Biochemist: The surface this nanobody covers is a patch of strand, helix and neighboring loops on a bacterial molybdopterin synthase sulfur carrier subunit.

The target sequence is: MITVKLFADLREAAGVKDLELQAQTVAEALAQLRARFGEKLEAHLPRAAVLVNGENVRFLKGEKTRLKPGDTLSLLPPVAGG

The starting nanobody is: QVKLEESGGGSVQTGGSLRLTCAASGRTFILNLMGWFRQAPGKEREFVSGISWGERRAGYADSVKGRFTISRDNAKNTVDLQMNSLKPEDTAIYYCAADIVVLKDFSHGNYLYWGQGTQVTVSS

In silico complex, binder last:
């Protein structure tokens, strides 16, 4: 299981701030979140910052970044200005 | 898709026991959380118990703690609720619920899948 933390408008869209799910990659985790929370969350995902253990996945392998049990996936709104 | 079916409901006297079973069918491998909620006449639906797949973590409402035990059977894709020392205030329709994620607070009523419910009646 990995921990998912949702912040700001993503938290409001999902109606929860913390959850756990099974995923081996960031792409799998995002797909499960879209399936679970539908249109409300989907509108925010394309612009979200996606962090694995505090590191933005753009500096890793993007959506192909692998996840291990105990990892934290954080979804934040884009930086400043919006 | 996932389908949930409750069974085991019925009538018992105060102090009695019942065992509820929730059977999951369909794409059950995507489920990570299952639980039980109940709704008494004139009251809001309330959390009873939940169990996660990943950590085998179980949670209980204060009103049933020590009397009810939730368990799962991976081979049968079922979750059972053993209800002991039943009281008239336990009378309700009991609903099975499931989710593809583990809500950190099991008592949130925002589960993705729900069964149709089974009646439990506890007489004095």
């Amino acid at each position: 299981m990995i921990t998912v933390k949702l912040f700001a408008d993503l938290r409001e869209a999902a109606g929860v701030k913390d959850l756990e799910l099974q995923a081996q990659t960031v792409a799998e985790a995002l797909a499960q979140l879209r399936a679970r929370f539908g249109e409300k969350l989907e509108a925010h995902l394309p612009r979200a910052a996606v962090l694995v253990n505090g590191e933005n996945v753009r500096f890793l392998k993007g959506e192909k970044t692998r996840l291990k049990p105990g990892d934290t996936l954080s979804l934040l709104p884009p930086v400043a200005g919006g | 898709q996932v389908k949930l079916e409750e069974s085991g409901g019925g009538s018992v006297q105060t102090g009695g026991s019942l065992r509820l079973t929730c059977a999951a069918s369909g794409r059950t491998f995507i489920l990570n959380l299952m639980g039980w909620f109940r709704q008494a006449p004139g009251k809001e639906r309330e959390f009873v118990s939940g169990i996660s797949w990943g950590e085998r973590r179980a949670g209980y409402a204060d009103s049933v703690k020590g009397r009810f035990t939730i368990s799962r059977d991976n081979a049968k894709n079922t979750v059972d609720l053993q209800m002991n020392s039943l009281k008239p205030e336990d009378t309700a329709i009991y609903y099975c619920a499931a989710d593809i994620v583990v809500l950190k607070d099991f008592s949130h009523g925002n589960y993705l899948y729900w069964g149709q419910g089974t009646q439990v009646t506890v007489s004095s």

How are the mutants judged?

Structural biologist: Every structure and binding change here is computed, with nothing measured at the bench. Each mutant is compared with the parent, meaning the best design so far. Residues are numbered sequentially along each chain, without an antibody numbering scheme.

Biochemist: Compared with the starting design, does I30->L in CDR1 improve binding?

Structural biologist: Yes, predicted binding improves. The starting nanobody cannot be placed reliably on the target, whereas the mutant settles with L30 against the target's helix residue Q32. Leucine branches farther from the backbone than isoleucine, which may fit that spot better. This mutant becomes the parent.

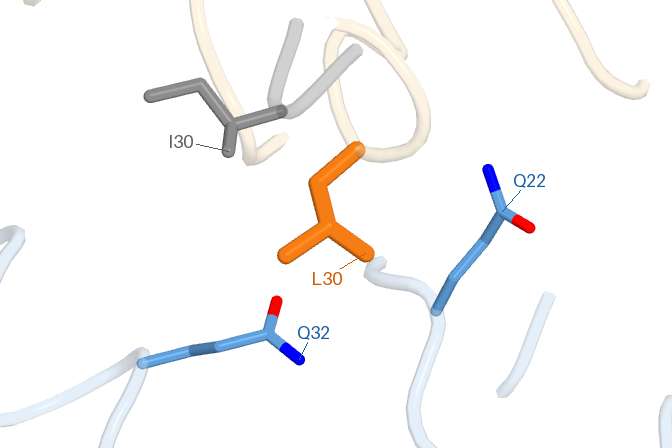
I30->L with target Q22 and Q32, showing the old side chain in gray, the new one in orange and target residues in blue. The close-ups each come from a single predicted structure, whose polar contacts are dashed; the discussion ignores those that don't recur across predictions.

Biochemist: Is D99->Y in CDR3 worth making?

Structural biologist: Probably not; binding is predicted to fall sharply. The binder's D99 lies against target R36 and forms a salt bridge with it, and with tyrosine there is no dependable pose. Trading the negative charge for a bulky neutral ring probably removes an anchor.

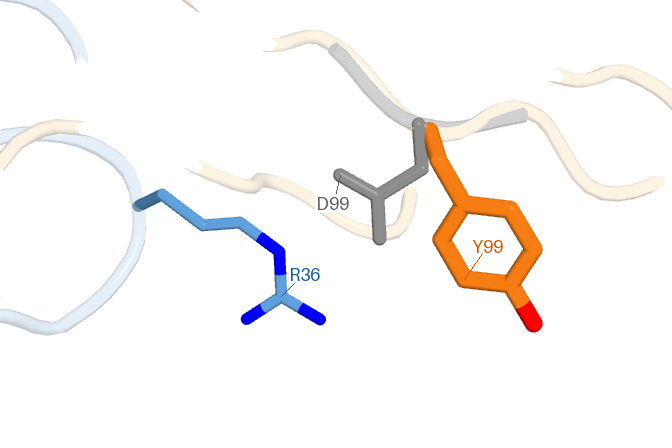
D99->Y with target R36, the mutant laid onto the parent's pose.

Biochemist: How do I100->L and N110->P together, both in CDR3, change affinity?

Structural biologist: They are predicted to leave it about unchanged. I100 touches target Q32 and R36, while leucine touches A35 and R36, and proline keeps N110's backbone hydrogen bond to R36. Elsewhere, binder F29 gains packing against target A31, Q32 and A35, but binder N32 loses its hydrogen bond to target Q22 and binder L103 leaves target L19. The gains and losses may cancel, and neither replacement is kept.

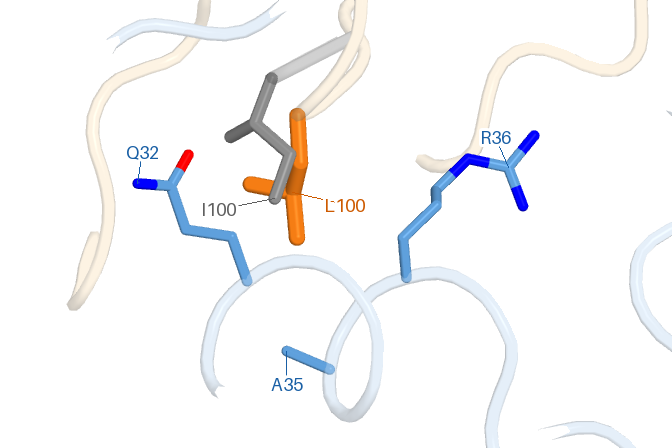
I100->L with target Q32, A35 and R36.

Biochemist: Does the nanobody bind better with V101->W in CDR3?

Structural biologist: No, it is predicted to bind far worse. V101 nestles against target L19, L21 and R36, between strand and helix. With tryptophan the model finds no convincing placement, which suggests that this largely hydrophobic site cannot take so large a ring.

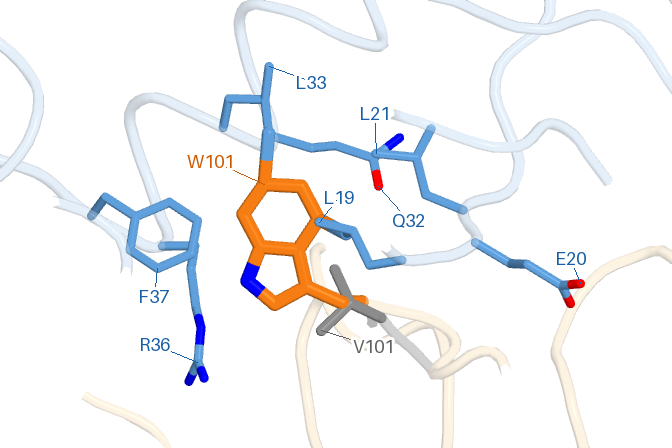
V101->W among target L19, E20, L21, Q32, L33, R36 and F37.

Biochemist: Does N32->V in CDR1 weaken or strengthen binding?

Structural biologist: It strengthens predicted binding. The asparagine contacts target M1 and Q22 and hydrogen bonds to Q22, while valine keeps only the M1 contact. A nonpolar side chain may suit the methionine well enough to outweigh the lost bond. V32 is carried forward.

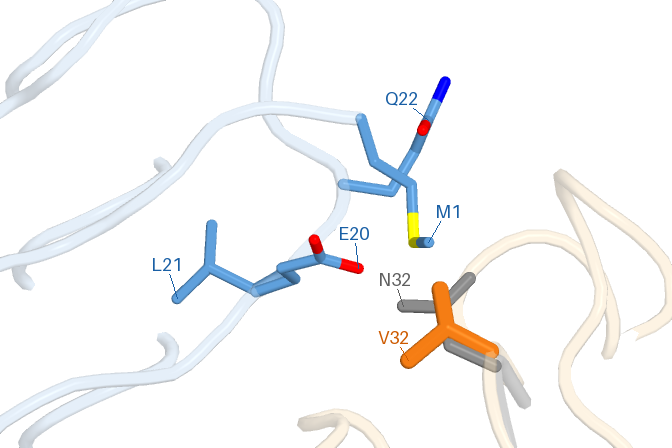
N32->V with target M1, E20, L21 and Q22.

Biochemist: Against that parent, does H108->D in CDR3 improve binding?

Structural biologist: No, predicted binding declines. The histidine only grazes target R36, and the aspartate makes no lasting contact with the target. An acid near an arginine does not guarantee a salt bridge, though losing so faint a contact hardly explains the decline.

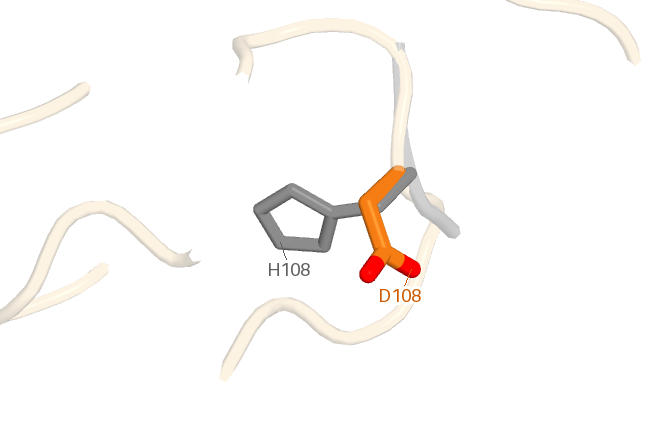
H108->D with the parent laid onto the new pose and no target residue near enough to draw.

Biochemist: What about F29->S in CDR1, is that worthwhile?

Structural biologist: Probably, yes. A gain in binding is predicted. The phenylalanine just brushes target Q22 and the serine has no consistent partner, so the contacts do not account for the gain. S29 joins the parent.

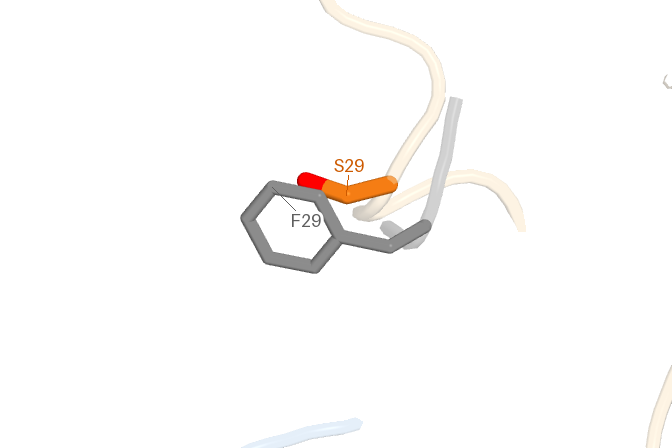
F29->S, with no target residue close enough to show.

Biochemist: What does V102->L in CDR3 do to affinity?

Structural biologist: It probably leaves it unchanged, by the prediction. Both residues rest on target M1 and form a backbone-to-backbone hydrogen bond with E20 in the target's strand. Leucine adds packing against E20 to no evident benefit, perhaps because the interactions that matter are already there. The parent keeps valine.

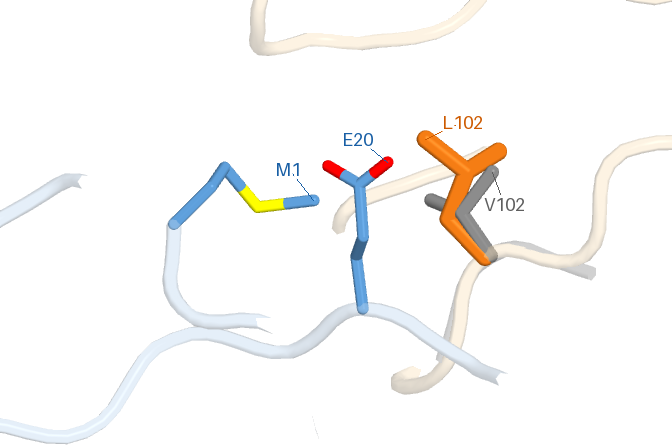
V102->L with target M1 and E20.

Biochemist: Is binding better with V32->G in CDR1?

Structural biologist: No, it is modelled as worse. Valine sits against target M1, whereas glycine only skims M1 and Q22. Binder L31 gains a backbone hydrogen bond to target Q22, apparently too little compensation. Since valine also beats asparagine, nonpolar packing on M1 seems to be what this position rewards.

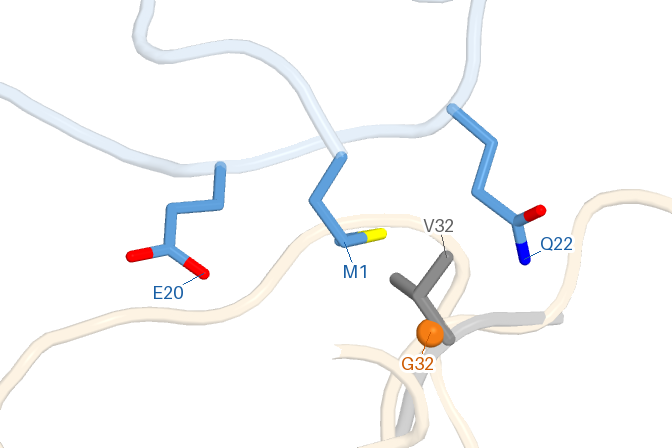
V32->G with target M1, E20 and Q22.

Biochemist: Does E55->R in CDR2 strengthen binding or weaken it?

Structural biologist: Neither; predicted binding holds steady. The glutamate has no stable target contact, and the arginine forms a salt bridge with target E20. Such pairs can yield little because both charges must shed water, which may be the case here. The parent stays as it is.

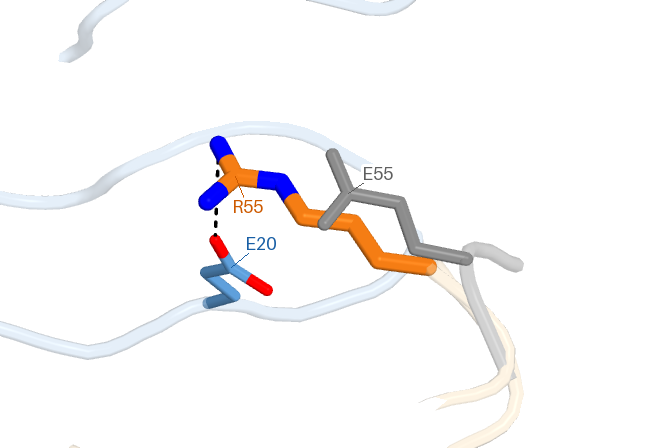
E55->R with target E20.

Biochemist: Does pairing L33->Y in CDR1 with E55->R improve on the parent?

Structural biologist: Yes, computed binding improves. Neither binder position holds a steady target contact before or after, and R55 lacks its salt bridge here, so the contacts offer no explanation. Because E55->R alone makes no difference, the tyrosine seems to matter, either by itself or together with the arginine. Both replacements are carried forward.

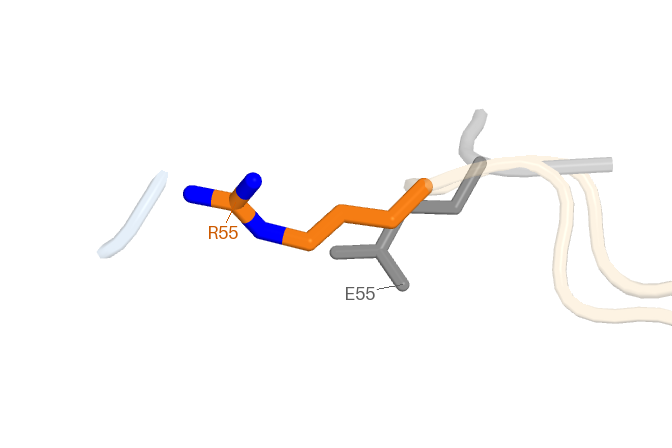
E55->R in the double mutant, with no target residue near enough to draw.

Biochemist: Would Y111->P in CDR3 be worth it?

Structural biologist: Probably not; a large fall in binding is predicted. Either residue makes only glancing contact with target R36. Elsewhere, binder V102 loses its packing on target M1, while binder R55 gains the salt bridge with target E20. Proline restricts the backbone and removes the aromatic ring, so it may disturb the shape of CDR3.

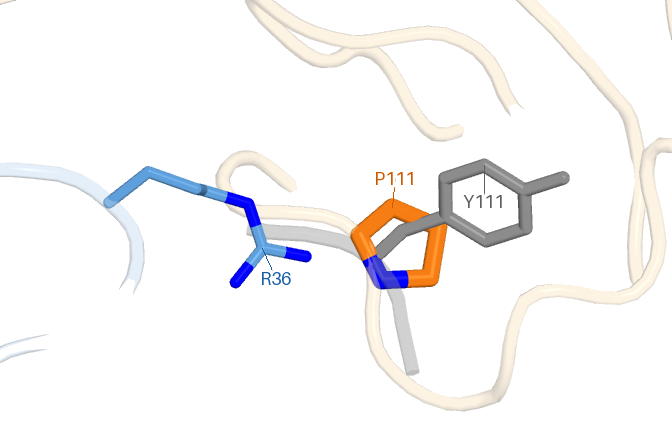
Y111->P with target R36.

Biochemist: How does affinity change when V102->L and Y111->P come together?

Structural biologist: It is expected to drop. L102 touches target M1 and E20 and keeps valine's backbone bond to E20, P111 still just grazes target R36, and binder V32 gains contact with target Q22. The loss is milder than with proline alone, so leucine may compensate in part by keeping hold of M1. Neither replacement is kept.

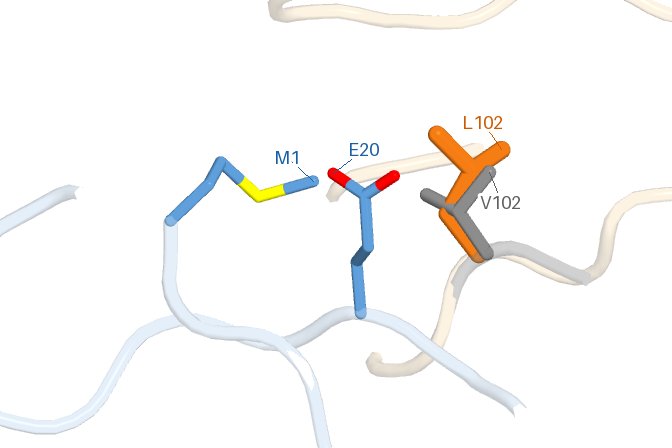
V102->L in the double mutant, with target M1 and E20.

Biochemist: Does the nanobody bind better with R57->Q in CDR2?

Structural biologist: No, about the same in the prediction. The arginine scarcely reaches target E20, and glutamine has no persistent contact. Despite their opposite charges, R57 and E20 appear to gain little from each other.

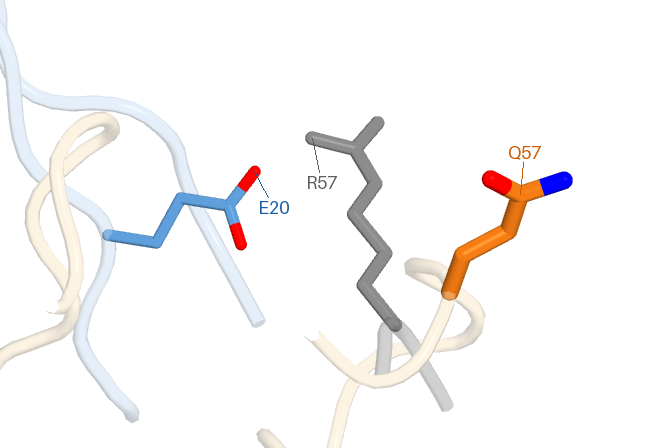
R57->Q with target E20.

Biochemist: And does R57->S weaken or strengthen binding?

Structural biologist: Neither; modelled binding is steady. Serine also gives up the faint contact with target E20. With long, medium and short side chains faring alike, this position looks peripheral, and the parent retains R57.

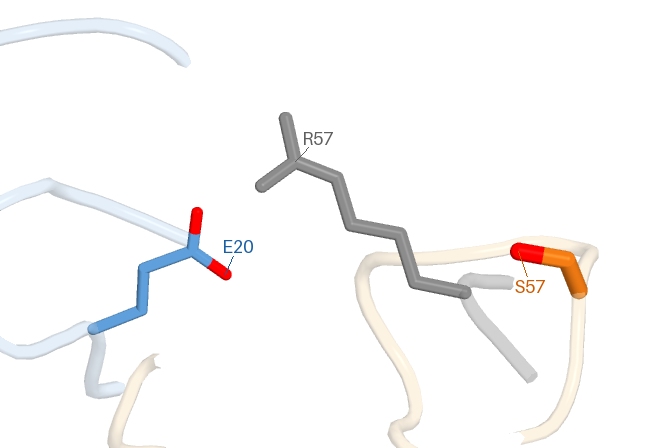
R57->S with target E20.

Biochemist: Relative to the parent, is binding improved by N110->Y in CDR3?

Structural biologist: No, predicted binding declines. The backbone hydrogen bond to target R36 is present with either residue, so the contacts leave this unexplained. The large ring may be awkward for the loop, but that is a guess.

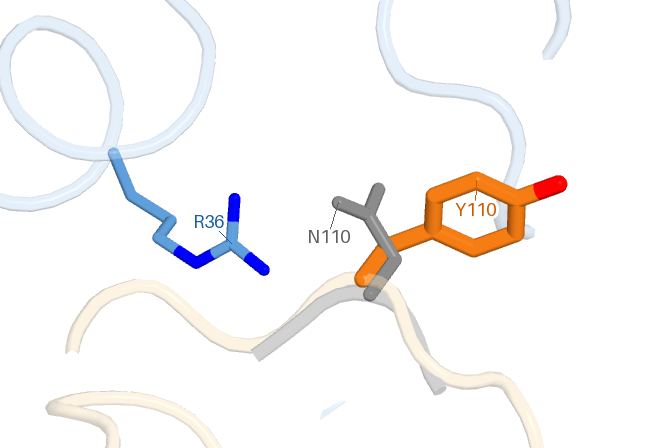
N110->Y with target R36.

Biochemist: Is there a case for G54->Y in CDR2?

Structural biologist: Probably not; binding is predicted to fall. Glycine hardly meets target M1, while tyrosine presses against it, and binder V102 loses its own contact with M1. The ring may displace a more useful interaction, or the loop may need glycine's flexibility. G54 stays.

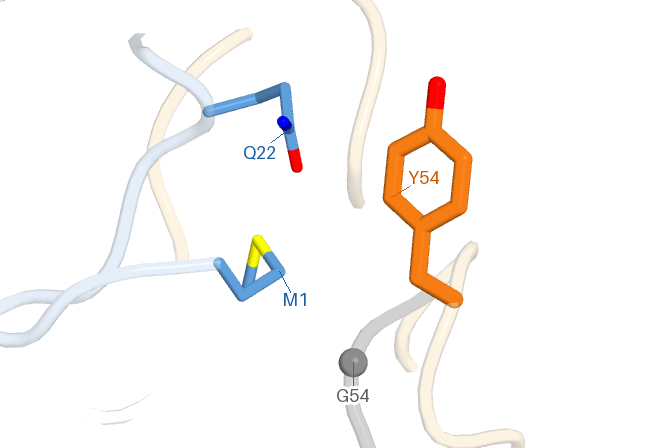
G54->Y with target M1 and Q22.

Biochemist: How does L112->Y in CDR3 affect affinity?

Structural biologist: It lowers predicted affinity. Tyrosine keeps leucine's packing against target R36 and adds a hydrogen bond to the backbone of target A35, but binder V102 again comes away from target M1. Fitting the ring beside the helix may shift CDR3 at the other side of the patch. The parent keeps L112.

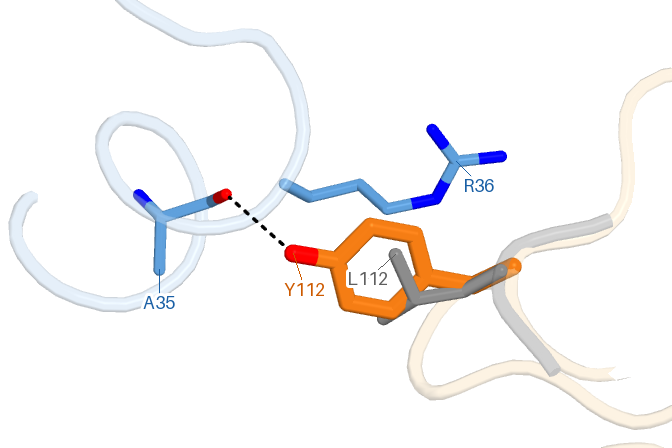
L112->Y with target A35 and R36.

Biochemist: Which design is best overall?

Structural biologist: The one carrying F29->S, I30->L, N32->V, L33->Y and E55->R. It is predicted to bind far better than the start, and its interface is modelled with confidence.

Its sequence is: QVKLEESGGGSVQTGGSLRLTCAASGRTSLLVYMGWFRQAPGKEREFVSGISWGRRRAGYADSVKGRFTISRDNAKNTVDLQMNSLKPEDTAIYYCAADIVVLKDFSHGNYLYWGQGTQVTVSS

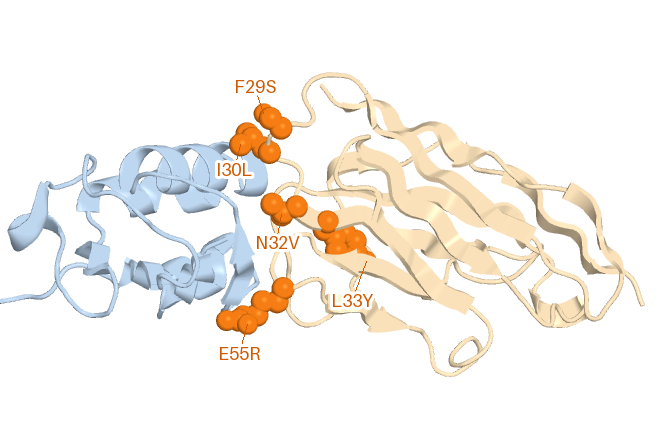
The whole final complex, with the target pale blue, the binder pale orange and the side chains that differ from the start as orange spheres.

Biochemist: So what does this target want from a binder?

Structural biologist: The predictions favor a CDR3 that surrounds target R36, with an acidic D99 for the salt bridge, aliphatic I100 and L112 for packing, and a backbone hydrogen bond from N110. Along the strand and nearby loops, they favor modest hydrophobic side chains: binder V101 against target L19, L21 and R36, binder L103 against target V16 and L19, and valine or leucine at binder 102, touching target M1 while its backbone pairs with E20. In CDR1 they prefer L30 against target Q32 and V32 against target M1. They also favor the binder's S29, and Y33 with R55, for reasons the contacts do not reveal.

They argue against large aromatic rings at binder positions 54, 99, 101, 110 and 112, and against glycine at 32, aspartate at 108 and proline at 111. An added hydrogen bond or salt bridge is no assurance of better predicted binding, especially when packing on target M1 is lost along the way.